A binder for the HMA domain-containing protein of Phytohabitans suffuscus must cover a mixed surface. Aliphatic side chains on two helices lie beside loops that expose backbone groups, with acidic and polar residues scattered among them. The chemical problem is to bury the nonpolar area without leaving polar groups unpaired.

Target sequence: MPAAFSLTVAGMTTAFTAMDVVSIVENLPGVHRAQASVPAGRVVVDADPAGIDPHTLAAVLTTAGYPSLLEQP

Starting nanobody sequence: QVQLQESGGGLVQPGGSLRLSCAASGSTSSIIAIGWYRQVPGKERELVATILKDGDTFFADSARGRFTISRGNAKNTVYLQMNNLKPEDTAVYYCWSFAYEYKPELTWGQGTQVTVSS

Structure prediction before any mutation:
């Protein structure tokens, strides 16, 4: 079943950086789509729950220059 | 560009062990994650394990405690050590790498068959 993971993302402050963040996330295996909100500093990631570990999402964004944390409900 | 070559698959009895290798070549300095997926015929690929540039690792629940993932000394080869193998581990195992410099790049290997059977 698909799942949604939410991340708080620092440095995503413009349309350009939001597009970059979405591009990074959507090119990881198991990710179906990502939706970024600049005002909220948040990315919601729709992914296969068997296909991607959500800590990998945060770590990849952080390594790419967007310090990120996985949000809890 | 990154190129990946898997090896180490084969036939093993239940309870046995195999070590898969994924050798990366090309623009390897931009790699930030390497991992393993597996695909059982008729099913979608599923995560097995991931190793990050900083050495952190993540495992699917089915692999946790039985599999380990590591890098070789040169850090261009990643190993998946699979212990206590079960028939349900039978699948094609794919290495993948995720690189980022100016744009993201996901690369897949060709796959290596692992068969766990008596």
């Amino acid at each position: 079943m698909p799942a949604a993971f939410s991340l708080t993302v620092a440095g995503m402050t413009t349309a350009f950086t939001a597009m970059d963040v979405v591009s990074i996330v959507e090119n990881l295996p198991g990710v179906h789509r990502a939706q970024a909100s600049v005002p909220a500093g948040r990315v919601v990631v729709d992914a296969d729950p068997a296909g991607i570990d959500p800590h990998t999402l945060a770590a990849v964004l952080t390594t790419a220059g967007y310090p990120s944390l996985l949000e809890q409900p | 560009q990154v190129q990946l070559q898997e090896s180490g698959g084969g036939l093993v009895q239940p309870g046995g062990s195999l070590r898969l290798s994924c050798a990366a070549s090309g623009s390897t300095s931009s790699i930030i994650a390497i991992g393993w997926y597996r695909q059982v015929p008729g099913k979608e690929r599923e995560l097995v394990a991931t190793i990050l540039k900083d050495g952190d690792t993540f495992f699917a629940d089915s692999a946790r405690g039985r599999f380990t993932i590591s890098r070789g000394n040169a850090k261009n080869t990643v190993y998946l050590q699979m212990n206590n193998l079960k028939p349900e581990d039978t699948a094609v195992y794919y290495c993948w790498s995720f690189a980022y410099e100016y744009k993201p790049e996901l690369t897949w290997g060709q796959g290596t068959q692992v068969t766990v059977s008596s």

Every structure and every effect on binding described here is computed rather than measured. Residues are numbered sequentially along each chain, not by an antibody scheme. Each round applies script-chosen mutations to the template, the best binder so far.

## Round 1: Ala33Val and Tyr100Lys

Ala33Val with Tyr100Lys, compared with the starting template, produces much tighter predicted binding. In CDR1, Ala33 only grazes target Val60, whereas the larger valine rests against it. In CDR3, Tyr100 hydrogen-bonds to target Asp20 and touches Ile24 and Ala64. Lysine gives up Ala64, keeps Ile24 and forms a salt bridge with Asp20. Binder Thr50 also gains a hydrogen bond to target Thr56. Better filling and charge pairing may both contribute, and both mutations are carried forward.

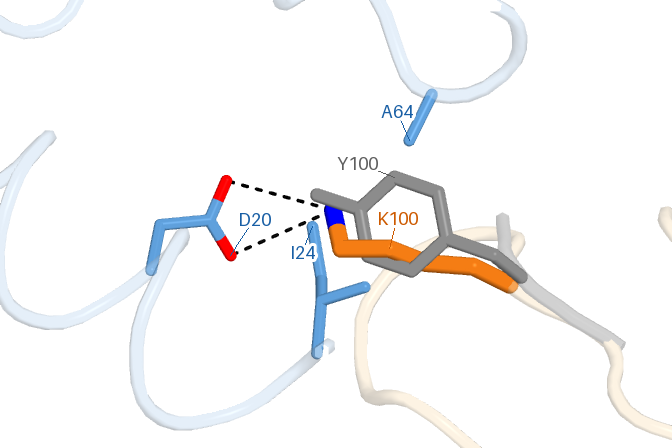
Tyr100Lys, with the old side chain in gray, the new in orange, and target Asp20, Ile24 and Ala64 in blue. Throughout, dashed lines are the polar contacts of just the one model drawn; the text goes by what most predictions agree on, which may be fewer bonds.

## Round 2: Phe98Leu and Glu101Arg

Phe98Leu with Glu101Arg renders the binder more potent in modelled binding. In CDR3, Phe98 spans target Ile24, Asn27, Leu28 and Val60, while leucine retains only Asn27 and Leu28. However, binder Leu47, Leu52 and Trp96 gain contacts with target Asp53, Val60 and Leu28, respectively, so the smaller residue may let the surfaces settle together. Position 101 has no lasting contact in either form, although a charge effect remains possible. Both mutations enter the template.

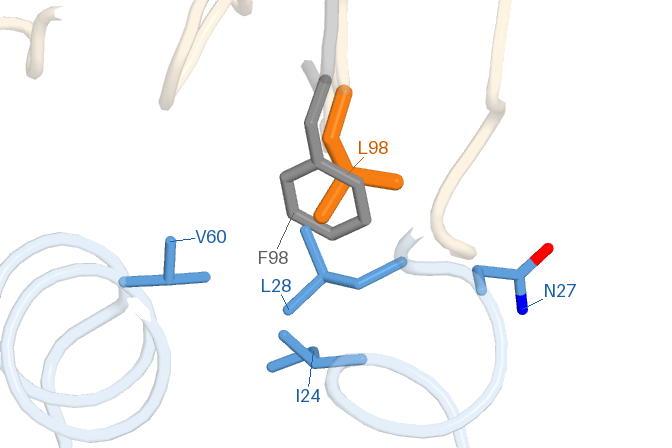
Phe98Leu beside target Ile24, Asn27, Leu28 and Val60.

## Round 3: Leu98Pro and Leu106Gln

Leu98Pro with Leu106Gln sharply lowers predicted affinity. Pro98 trades target Asn27 and Leu28 for Val60, and Gln106 replaces a nonpolar contact with target Pro29 by a hydrogen bond to the Asn27 backbone. The binder repositions, and its Tyr37 and Thr50 lose hydrogen bonds to the target's Pro29 backbone and Thr56. Proline may distort the base of CDR3, but its share is not isolated. The template stands.

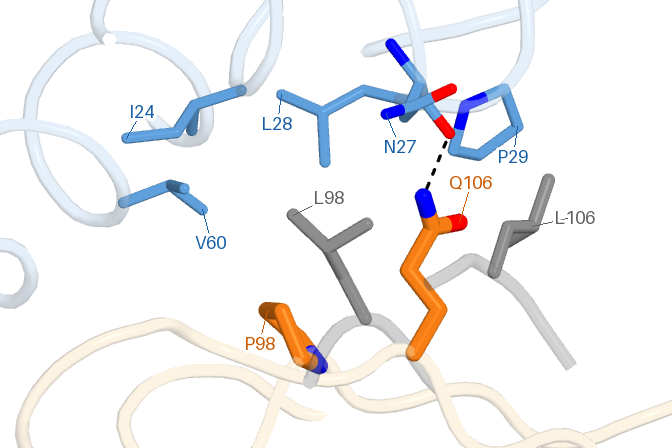
Leu98Pro and Leu106Gln with target Asn27, Leu28, Pro29 and Val60.

## Round 4: Leu98Phe and Leu106Lys

Leu98Phe with Leu106Lys, relative to the template, gives much looser computed binding. Phenylalanine recovers target Ile24 and Val60, but Lys106 leaves target Pro29 and merely brushes Asn27. Binder Tyr37 again loses its bond to the Pro29 backbone. Because earlier templates accommodate Phe98, suspicion falls on the charged lysine, though the reversion may also cost something. Neither is kept.

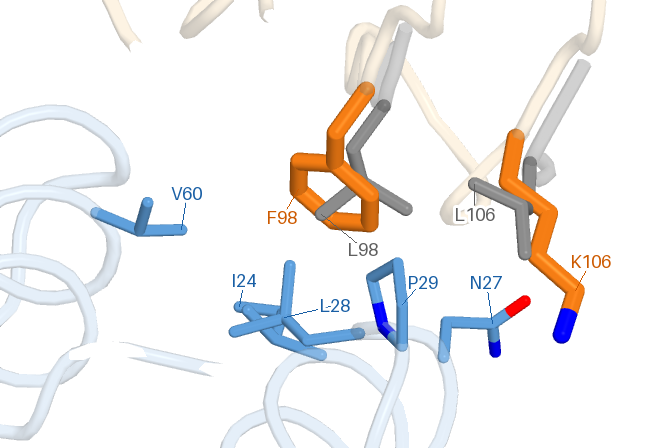
Leu98Phe and Leu106Lys with target Ile24, Asn27, Leu28, Pro29 and Val60.

## Round 5: Leu52Ile

Leu52Ile makes the nanobody a more potent binder in the prediction. This CDR2 residue keeps target Ala59 and exchanges Val60 for Thr63. Branching nearer the backbone plausibly suits this stretch of helix while preserving hydrophobicity. Isoleucine joins the template.

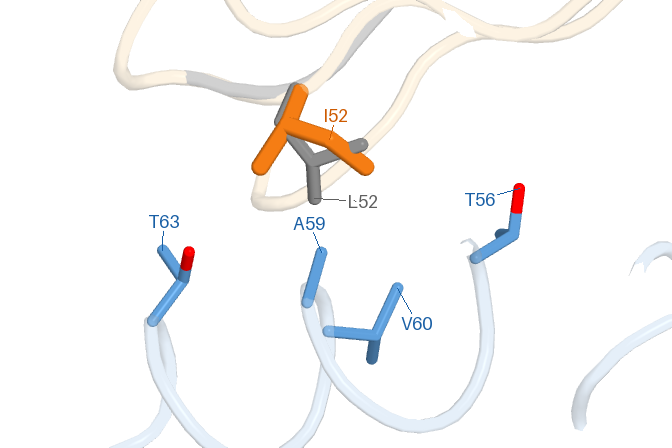
Leu52Ile beside target Thr56, Ala59, Val60 and Thr63.

## Round 6: Val33Pro and Pro104Val

Val33Pro with Pro104Val greatly reduces expected affinity. In the template, Val33 meets target Val60, and Pro104 lies against target Ser23, Ile24 and Asn27. The variant cannot be placed reliably, so its contacts are unknown. Adding a backbone constraint to CDR1 and removing one from CDR3 could disturb either loop. Both mutations are discarded.

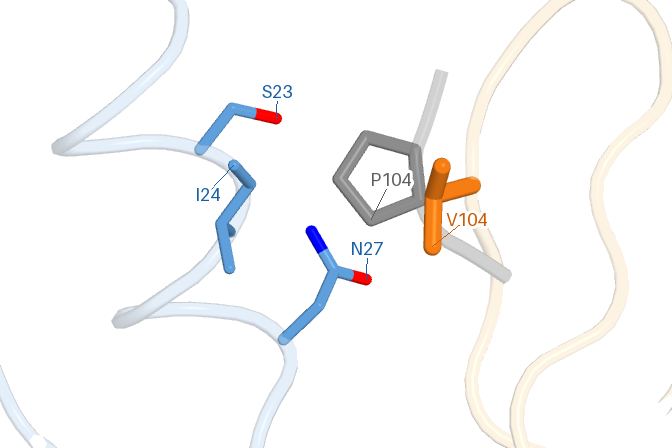
Pro104Val, overlaid on the template's pose, with target Ser23, Ile24 and Asn27.

## Round 7: Thr50His

Thr50His produces much looser predicted binding than the template. Histidine still touches target Thr56 but lacks threonine's hydrogen bond to it. Binder Tyr37 loses its bond to the target Gly30 backbone, and binder Leu47 loses contact with target Gly51 and Ile52. The ring is probably too bulky for this CDR2 site, and threonine stays.

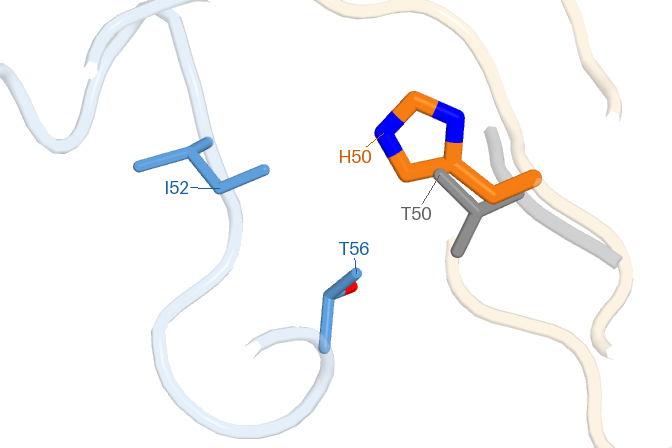
Thr50His beside target Ile52 and Thr56.

## Round 8: Leu106Ile

Leu106Ile leaves the binder far less potent in computed binding. The side chain moves from target Pro29 to Asn27, and binder Tyr37 loses its bond to target Gly30. New contacts from binder Ile32 and Lys53 to target Ala64 and Thr63 do not compensate. Like glutamine and lysine, isoleucine forfeits Pro29, suggesting that leucine's shape matters as well as its hydrophobicity. Leu106 is retained.

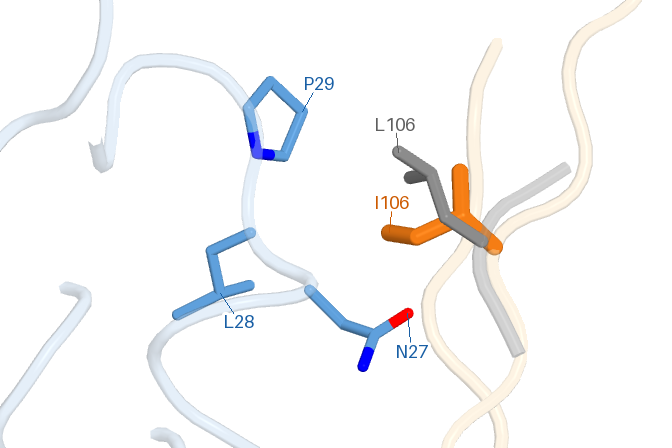
Leu106Ile beside target Asn27, Leu28 and Pro29.

## Round 9: Val33Ile and Phe58Leu

Val33Ile with Phe58Leu lowers modelled affinity substantially. Ile33 meets target Val60 as valine does. In CDR2, Leu58 keeps target His55 and Thr56 but falls short of Ala59, and the hydrogen bonds from binder Tyr37 to target Gly30 and from Thr50 to Thr56 disappear. The contacts point toward position 58 without clearing Ile33. The template is unchanged.

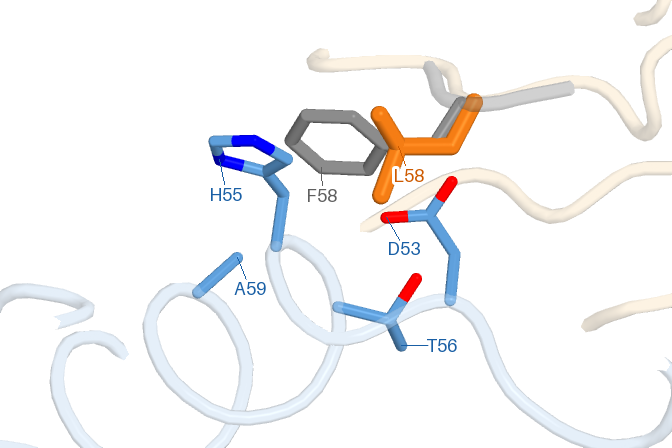
Phe58Leu beside target Asp53, His55, Thr56 and Ala59.

## Round 10: Thr50Asn and Leu98Ile

Thr50Asn with Leu98Ile, set against the template, yields much weaker predicted binding. Asn50 hydrogen-bonds to target Asp53 as well as Thr56, but loses threonine's close packing with the latter. Ile98 keeps target Leu28 and swaps Asn27 for Val60, while binder Val33 and Ile52 lose target Val60 and Ala59. The added polar bond apparently cannot offset the rearranged packing, and neither mutation is adopted.

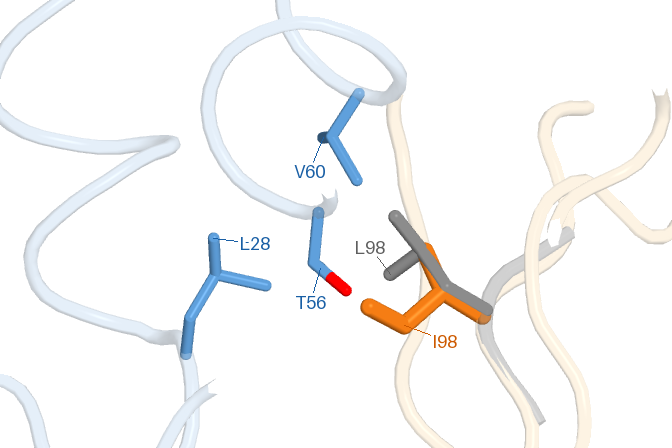
Leu98Ile, with the template overlaid on the new pose, near target Leu28, Thr56 and Val60.

## Round 11: Ile52Asn

Ile52Asn is predicted to render the binder far less potent. Asparagine leaves target Ala59, stays against Thr63 and hydrogen-bonds to its backbone. The binder moves, drawing its Ile32 and Val33 off target Val60 toward Ala64. A polar group here seems to favor a less complementary placement. The template keeps isoleucine.

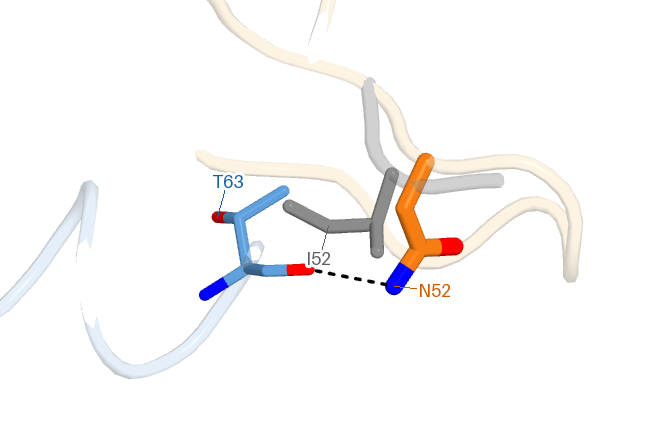
Ile52Asn, with the template overlaid on the new pose, beside target Thr63.

## Round 12: Leu98Lys

Leu98Lys causes a large drop in computed affinity. Leucine sits against target Asn27 and Leu28, whereas the lysine variant has no dependable bound arrangement. A likely cause is the cost of burying an unpaired charge in mostly nonpolar surroundings. The mutation is dropped.

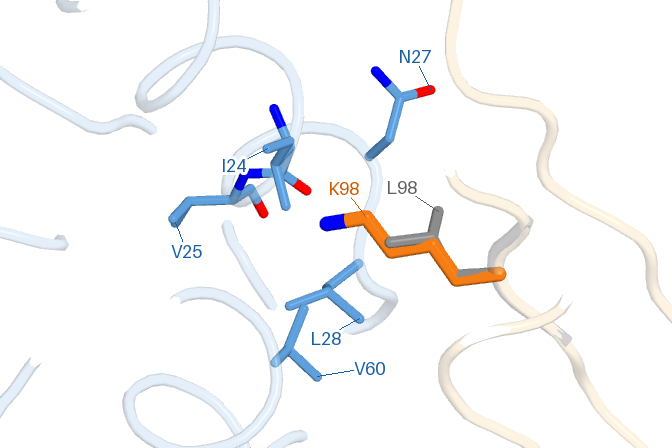
Leu98Lys, overlaid on the template's pose, with target Ile24, Val25, Asn27, Leu28 and Val60.

## Round 13: Asp56Asn and Lys100Ser

Asp56Asn with Lys100Ser produces much looser modelled binding than the template. Binder position 56 makes no persistent contact before or after. Ser100 loses both the salt bridge to target Asp20 and the contact with Ile24. That loss is the likelier explanation, although the mutations are not tested separately. The template remains.

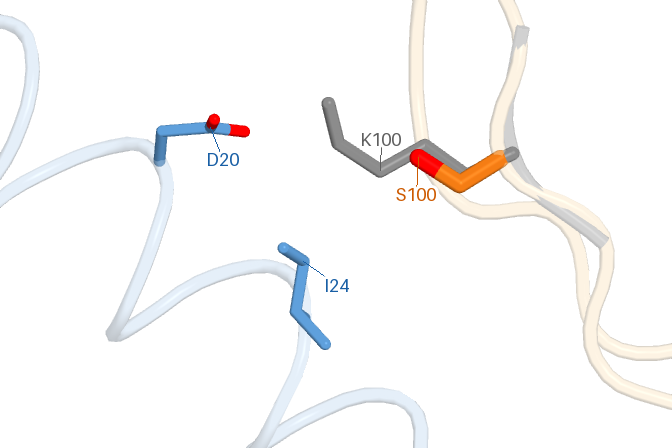
Lys100Ser beside target Asp20 and Ile24.

## Round 14: Ile32Ser and Leu98Glu

Ile32Ser with Leu98Glu is expected to make the binder much less potent. The template's Ile32 covers target Val60 and Thr63, and its Leu98 covers Asn27 and Leu28, but the variant's placement is too uncertain to assign contacts. Serine removes nonpolar surface and glutamate brings charge to a hydrophobic patch, so either could be responsible. Neither is retained.

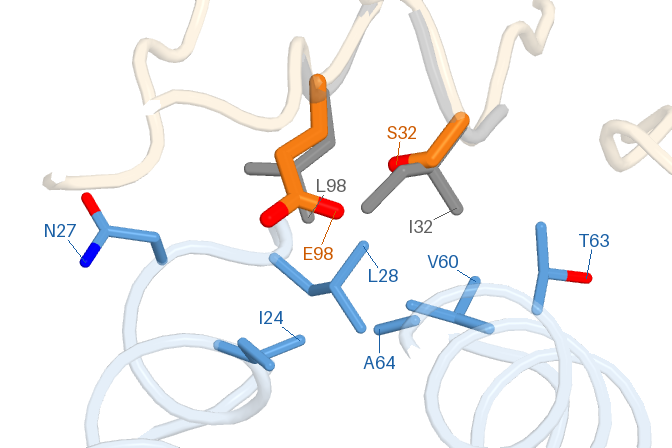
Ile32Ser and Leu98Glu, overlaid on the template's pose, with target Asn27, Leu28, Val60 and Thr63.

## Round 15: Phe58Leu

Phe58Leu alone steeply lowers predicted affinity. As in round 9, leucine holds target His55 and Thr56 but not Ala59. Binder Thr50 disengages from target Thr56, and binder Tyr37 loses its bond to Gly30. This mutation therefore suffices for a large loss, perhaps because the aromatic ring both covers the helix and steadies neighboring contacts. Phe58 stays.

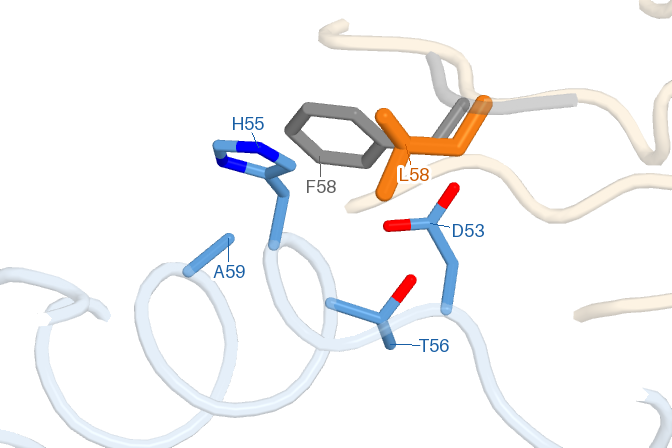
Phe58Leu with target Asp53, His55, Thr56 and Ala59.

## Round 16: Trp96Phe and Tyr102Phe

Trp96Phe with Tyr102Phe, compared with the template, gives looser computed binding. The smaller ring at 96 keeps target Pro29 but loses Leu28, while residue 102 only skims target Asp20 in either form. Binder Tyr37 and Leu47 also lose interactions with target Gly30 and Gly51. Reduced coverage at 96 is a plausible cause, and the template is kept.

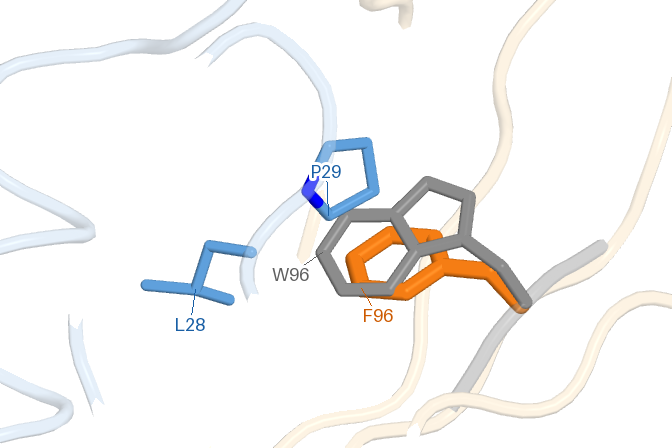
Trp96Phe beside target Leu28 and Pro29.

## Round 17: Ile32Val and Tyr102His

Ile32Val with Tyr102His renders the binder far less potent in the model. Val32 preserves contact with target Val60 and Thr63, His102 remains marginal to target Asp20, and binder Lys53 gains target Thr63. The contacts do not explain the loss. Neither mutation is carried forward.

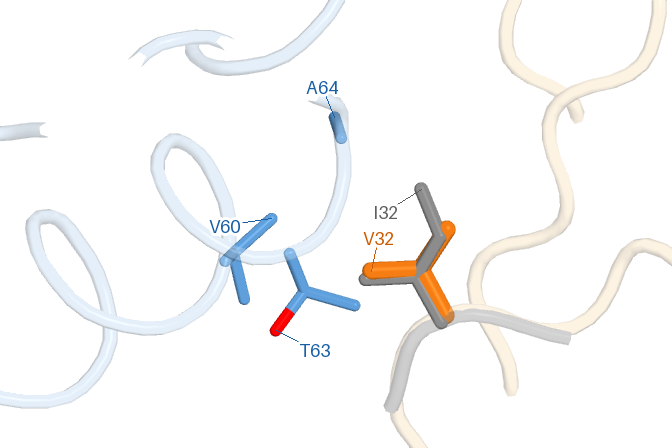
Ile32Val beside target Val60, Thr63 and Ala64.

## What the target favors

The best design is the template from round 5, carrying Ala33Val, Leu52Ile, Phe98Leu, Tyr100Lys and Glu101Arg. Its interface is confidently modelled, and its predicted binding is much stronger than that of the starting nanobody.

Final sequence: QVQLQESGGGLVQPGGSLRLSCAASGSTSSIIVIGWYRQVPGKERELVATIIKDGDTFFADSARGRFTISRGNAKNTVYLQMNNLKPEDTAVYYCWSLAKRYKPELTWGQGTQVTVSS

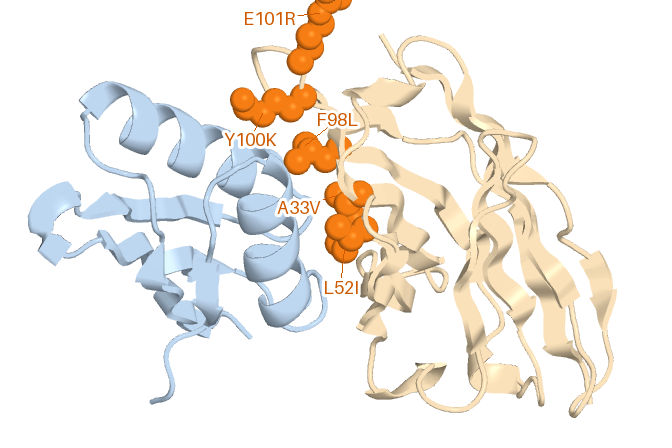
The final complex, with the target in pale blue, the binder in pale orange and the side chains that differ from the start as orange spheres.

The predictions favor a closely fitted nonpolar face with well-placed polar partners. Along the target helix from His55 to Thr63, the binder does best with aliphatic Ile32, Val33 and Ile52, aromatic Phe58, and a small hydrogen-bonding Thr50. Around target Asn27 to Pro29, the preferred binder residues are a broad Trp96 and leucines at 98 and 106. Binder Pro104 covers the other helix, where a long, positive Lys100 pairs with target Asp20. Framework Tyr37 and Leu47, never mutated here, hydrogen-bond to the target's loop backbones, and many poorer variants disturb their contacts.

Single mutations support the choices at binder positions 50, 52, 58 and 106, and the exclusion of lysine at 98; the other preferences rest on paired changes. The predictions argue against charge at 98, polar residues at 52 or 106, bulk at 50, smaller side chains at 58, 96 or 100, and adding or removing interface prolines. Even exchanging leucine for isoleucine depends on the site, being favored at 52 and strongly disfavored at 106.